The target is serine acetyltransferase from Bacillota.

Target sequence: MATMIWSLNIALHSCDISPEAIIGKGFKIYHSVGIVIGNVRIGENLKIFQNVTIGSAVNNREKMIGDNVCLFSGCCVLNKIGDNVVVGANSVVLDEFPSNVTIAGIPAKIIKTKKAKLLNKAHIKKMGSLQQGM

Starting nanobody, numbered sequentially along the chain: QVQLQESGGGLVQAGGSLRLSCAASGNIYRILVMGWYRQAPGKERELVAGITRNGAAGYADSVKGRFTISRDNAKNTVYLQMNSLKPEDTAVYYCAVIAFDSRRDLRLYNYWGQGTQVTVSS

This is the structural model for those sequences.
Amino acid sequence: MATMIWSLNIALHSCDISPEAIIGKGFKIYHSVGIVIGNVRIGENLKIFQNVTIGSAVNNREKMIGDNVCLFSGCCVLNKIGDNVVVGANSVVLDEFPSNVTIAGIPAKIIKTKKAKLLNKAHIKKMGSLQQGM
Amino acid sequence: QVQLQESGGGLVQAGGSLRLSCAASGNIYRILVMGWYRQAPGKERELVAGITRNGAAGYADSVKGRFTISRDNAKNTVYLQMNSLKPEDTAVYYCAVIAFDSRRDLRLYNYWGQGTQVTVSS
């Protein structure tokens, strides 16, 4: 029972979120109208817009949505997606998708692949160290 | 339980048209996606078209511009208008519905129709 999100009052008035859903910290709803979240497990810092549906045919033993995901309005996420994924408006996710992609369409397809964030962070740190040594 | 009633299949000459329909009935909390799959003999089932609750539609490349999916939310019915039919469109067409059938559990179910034969003669 203590697996519910910390924004339960919002869910009771404008969202329909399963009491068995497991949602990590930093969950943000930009517009709560028409949101439905089933019995799923979601990582940290999820951002969602109106009319977003997240659902699964299985229970929440397995993380369905990773960290730092953004779900634009009207999309349906019906299968697993990794970290740092953006799902475009009105998209339907029927397949599994890895981390670090932007996906869109019906059915959703990868439309952009982000470069590995760790590589980009290491590159930025290297440049910053050069500047400090000067 | 959700029941799907399909209709509209049959035999048609190349260049012709058919309109498939599929009505969903039963105890349904929320239908998320309705659509059509097809399976030709010896081939895997493939997605033809799908449509969301808010009317956004997607199509397989092989049918774009020839097929149109639409839905009537008041009747929980999806339609597939198939124009400019070709012999390669010959297949069994299956209605598919993805829904939450109960607000209590909010668990997804996939419902399939029995299939309707579409045969396009040359």

The structures and binding effects described here, however plausible, are computed predictions and have not been measured.

## Design 1: positions 58 and 107

With G to S at position 58 in CDR2 and R to E at position 107 in CDR3, the binder is predicted to bind far less avidly than the reference (the best design so far, initially the starting nanobody). G58 originally grazes target I106, and R107 rests against target A57. The variant has no reliable modelled placement, so contacts cannot apportion the loss between the added side chain and the charge reversal.

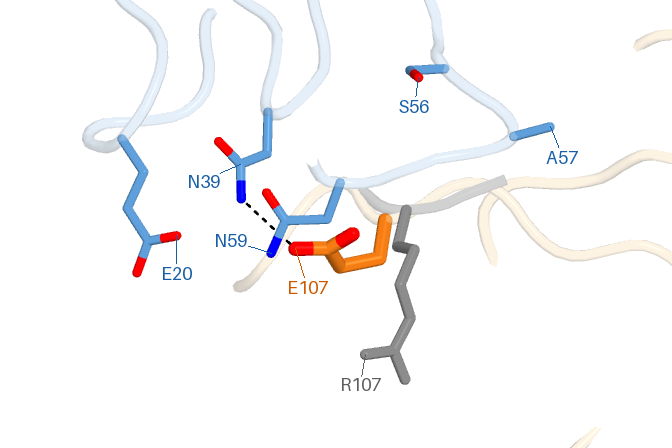
R to E at binder position 107, with the old side chain gray, the new one orange, and target E20, N39, S56, A57 and N59 blue. Dashes in these pictures mark polar contacts in a single prediction; the text follows the consensus of the predictions, so the two can differ.

## Design 2: positions 32 and 58

Under L to F at position 32 in CDR1 and G to P at position 58, the interface is expected to become much weaker. In the reference, L32 sits against target T53. Phenylalanine could crowd that site and proline could strain CDR2, but no dependable complex emerges to test either idea.

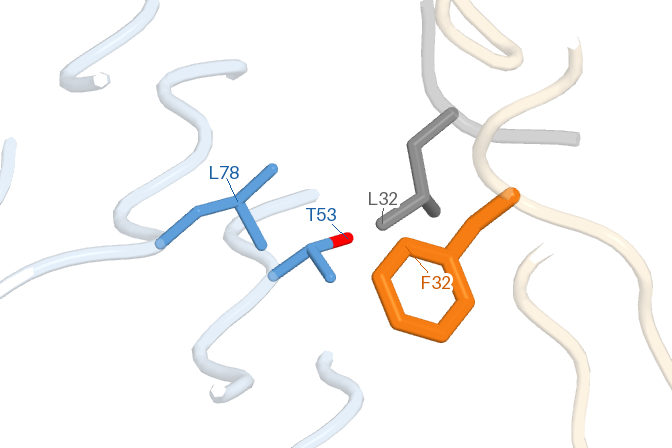
L to F at binder position 32, with target T53 and L78.

## Design 3: positions 50 and 57

With G to R at position 50 and A to L at position 57, both in CDR2, the variant's predicted affinity sinks below that of the reference. Both original residues lightly touch target I106, whereas R50 meets target L94 and L57 brushes target P107. The binder shifts: its T52 gains target V92 and L94, and its N54 gains V92, while its V33, L47 and A56 lose target V92, P107 and N90, respectively. Accommodating the larger side chains apparently costs more than the new contacts return.

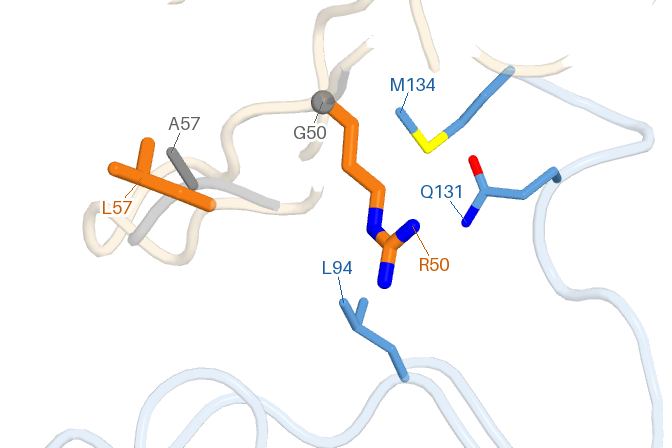
G to R at binder position 50 and A to L at 57, with the old binder overlaid on the new pose beside target L94, Q131 and M134.

## Design 4: position 108

On this prediction, L to I at position 108 in CDR3 would make binding stronger. Isoleucine keeps leucine's contacts with target G55, S56 and L78, including the backbone hydrogen bond with S56, and also reaches target A57. The two residues are isomers, so branching closer to the backbone probably fits this target loop better. This design becomes the reference.

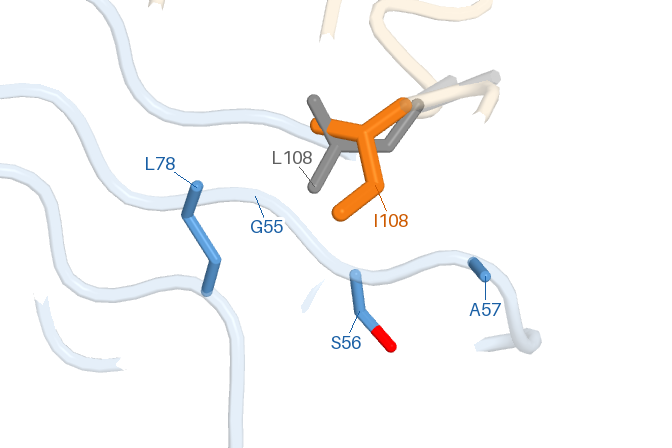
L to I at binder position 108, with target G55, S56, A57 and L78.

## Design 5: position 58

With G to N at position 58, the modelled binder may well bind far less avidly. Where glycine only grazes target I106, asparagine lies against it and hydrogen-bonds to its backbone, so the contacts do not explain the loss. Glycine may permit a close approach or a backbone conformation that other residues hinder.

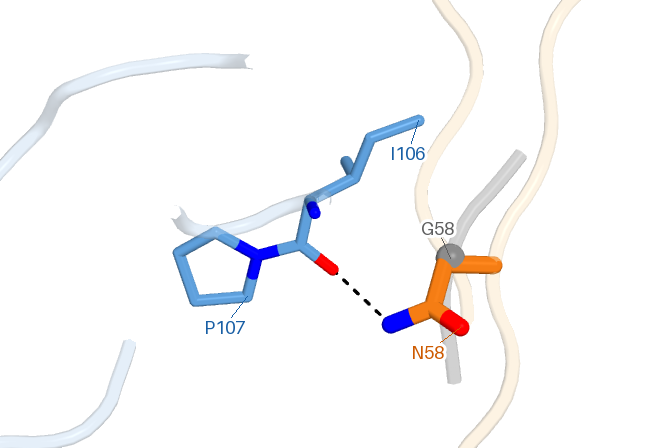
G to N at binder position 58, with target I106 and P107.

## Design 6: positions 107 and 108

Under R to G at position 107 and I to H at position 108, the computed interface becomes much weaker. Glycine gives up arginine's packing and hydrogen bond with target A57 and merely skims target S56. Histidine retains target G55 and L78 but loses A57 and S56, including the backbone hydrogen bond. Binder L106 picks up a backbone bond to S56, which seems insufficient to restore the hold on this loop.

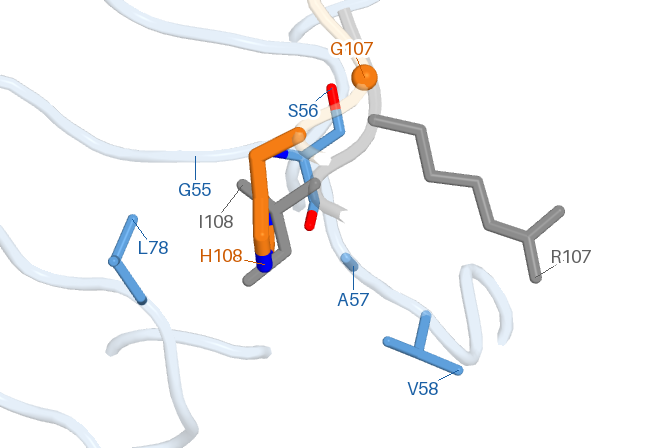
R to G at binder position 107 and I to H at 108, with target G55 through V58 and L78.

## Design 7: positions 32 and 52

For L to F at position 32 with T to D at position 52 in CDR2, predicted affinity falls far below that of the reference. L32 originally contacts target T53, while T52 lies at the edge of target N90, V92 and I106. The variant cannot be placed with confidence, leaving a bulky ring or a charge near nonpolar residues as possible causes.

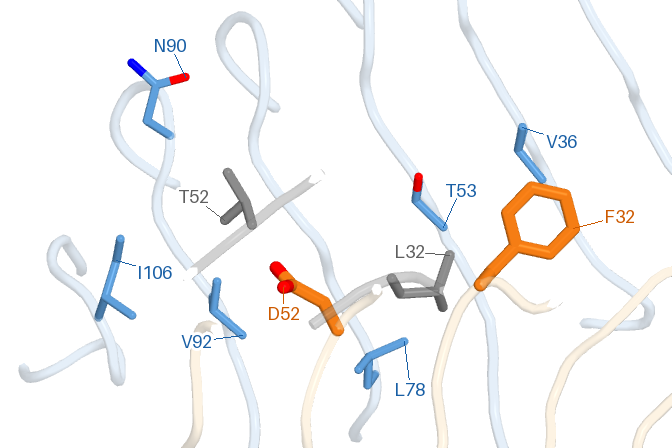
L to F at binder position 32 and T to D at 52, with target V36, T53, L78, N90, V92 and I106.

## Design 8: positions 32 and 58

On this prediction, L to N at position 32 and G to Y at position 58 would weaken binding greatly. N32 stays against target T53 and adds a hydrogen bond, and Y58 rests on target I106. In CDR3, however, F100 loses target G55, L106 loses target G38, and I108 loses its backbone bond with target S56. Local gains thus appear to come at the expense of another loop.

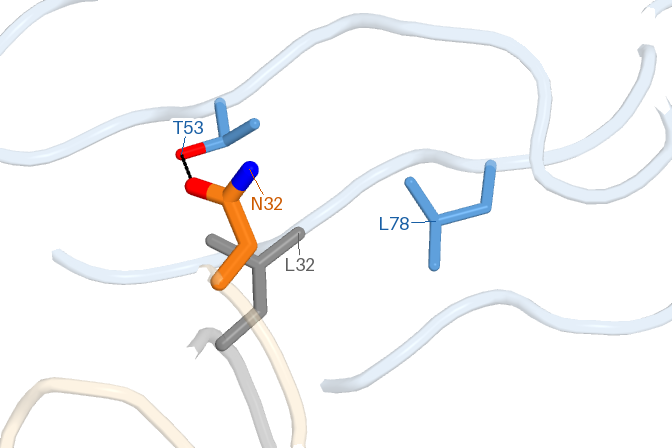
L to N at binder position 32, with target T53 and L78.

## Design 9: positions 32 and 58

With L to R at position 32 and G to E at position 58, the binder is expected to bind much less avidly. The original residues face target T53 and I106, neither of which offers a compensating charge. Burying charged groups there could be costly, although the variant yields no trustworthy structure to confirm this.

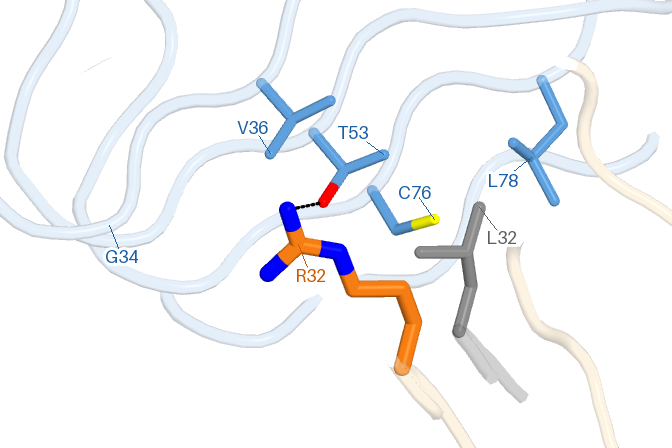
L to R at binder position 32, with target G34, V36, T53, C76 and L78.

## Design 10: position 107

Under R to M at position 107, the predicted interface becomes neither appreciably stronger nor weaker. Arginine lies against target A57 and hydrogen-bonds to its backbone, while methionine leans on target V58 instead. A nonpolar contact seems able to compensate, suggesting that the positive charge is dispensable. The reference keeps arginine.

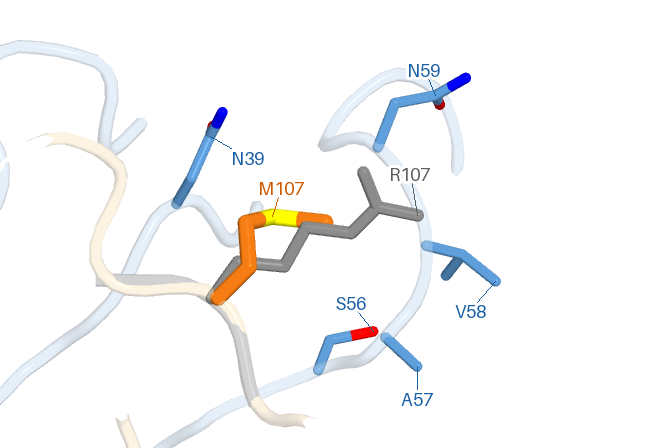
R to M at binder position 107, with target N39 and S56 through N59.

## Design 11: positions 29 and 33

With Y to I at position 29 and V to K at position 33, both in CDR1, computed affinity drops far below that of the reference. Isoleucine lacks a polar group to replace tyrosine's hydrogen bond to target D16, and lysine brings a charge where valine meets hydrophobic target V92. Either could be responsible, and the variant's binding geometry remains unresolved.

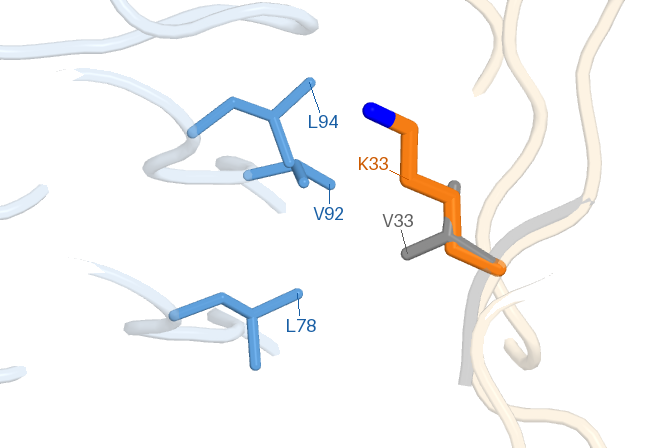
V to K at binder position 33, overlaid on the earlier design's pose, with target L78, V92 and L94.

## Design 12: positions 30 and 58

On this prediction, R to F at position 30 in CDR1 and G to S at position 58 would make binding much weaker. Phenylalanine preserves the contact with target V36, serine adds packing and a hydrogen bond at target I106, and binder R53 gains a bond to the backbone of target G34. These contacts leave the decline unexplained, although the resemblance to design 5 casts suspicion on the loss of glycine.

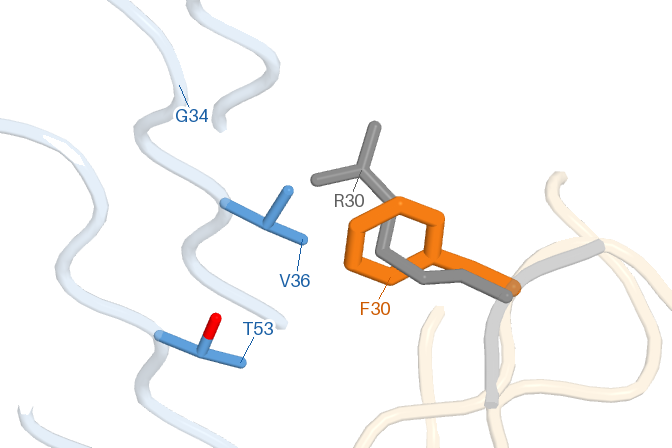
R to F at binder position 30, with target G34, V36 and T53.

## Design 13: positions 52 and 106

With T to N at position 52 and L to W at position 106 in CDR3, the binder is predicted to bind more avidly. Asparagine replaces threonine's glancing contacts with a hydrogen bond to the backbone of target N90 and packing against target I106. Tryptophan keeps leucine's contacts with target S18 and G38 and its backbone bond with N39, while spreading over D16, I17, P19, I37 and N39. The broad ring plausibly suits this surface, but neither edit is tested alone. Both enter the reference.

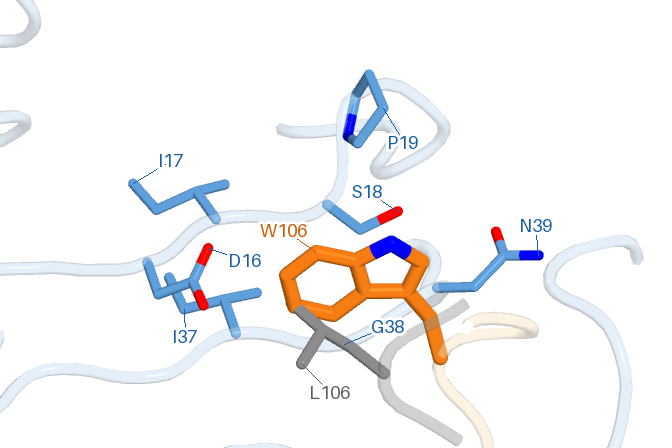
L to W at binder position 106, with target D16 through P19 and I37 through N39.

## Design 14: positions 30 and 32

Under R to L at position 30 and L to I at position 32, the modelled interface becomes stronger. L30 maintains the contact with nonpolar target V36 without carrying a charge, and I32 reaches beyond target T53 to C76 and L78. Binder R53 gains hydrogen bonds to target T53 and the G34 backbone, while binder N52 loses target I106. Fuller hydrophobic packing and the new bonds may both contribute, and both edits are carried forward.

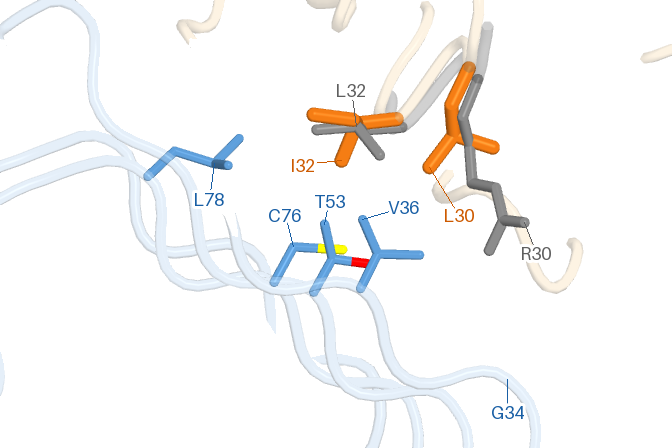
R to L at binder position 30 and L to I at 32, with target G34, V36, T53, C76 and L78.

## Design 15: position 103

With R to K at position 103 in CDR3, predicted affinity stays about level with the reference. Lysine preserves the salt bridge with target D16, suggesting that either positive residue serves. Elsewhere, binder W106 gains contact with target P19, which comes and goes between models, and binder R107 loses its hydrogen bond to target A57. The edit is not retained.

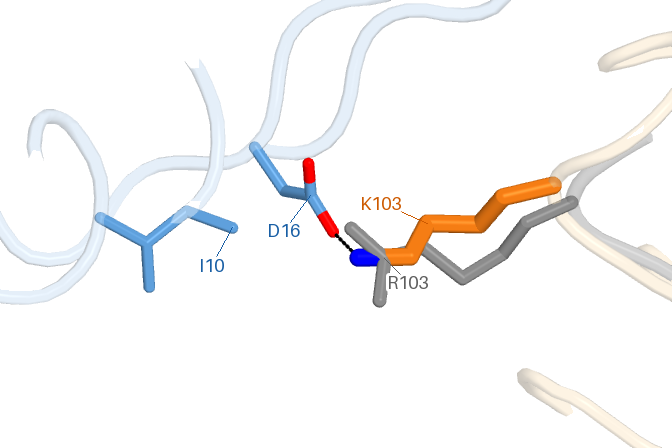
R to K at binder position 103, with target I10 and D16.

## What the target asks of a binder

Design 14 is the best overall and is predicted to bind far more strongly than the starting nanobody, through a confidently modelled interface. It carries the new residues L30, I32, N52, W106 and I108.

Final sequence: QVQLQESGGGLVQAGGSLRLSCAASGNIYLIIVMGWYRQAPGKERELVAGINRNGAAGYADSVKGRFTISRDNAKNTVYLQMNSLKPEDTAVYYCAVIAFDSRRDWRIYNYWGQGTQVTVSS

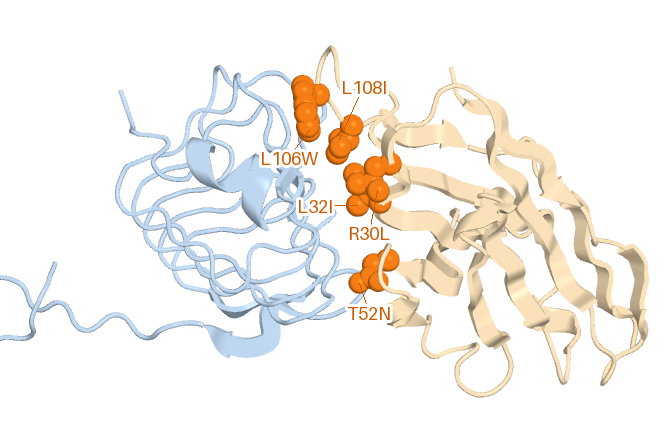
The final complex, with the target pale blue, the binder pale orange, and side chains that differ from the start as orange spheres.

The predictions favor aliphatic side chains at binder positions 30, 32 and 108, facing target V36, the T53/C76/L78 patch and the G55 to A57 loop, respectively. They also favor a broad aromatic ring at 106 and a neutral hydrogen-bonding residue at 52. Of these edits, only isoleucine at 108 is supported in isolation. Backbone hydrogen bonds from 106 and 108 to target N39 and S56 appear to anchor CDR3. Binder V33, L47, A56, I98 and F100 supply further packing, and Y29, R53 and N54 supply hydrogen bonds. Position 103 accepts arginine or lysine opposite target D16, and 107 accepts arginine or methionine.

Above all, the predictions favor keeping glycine at binder position 58: every design that replaces it fares far worse, even when contacts are added. More tentatively, since the evidence comes from paired edits, they disfavor aromatic or polar residues at 32, charges at 33 and 52, added bulk at 50 and 57, removal of tyrosine at 29, and glycine at 107 with histidine at 108.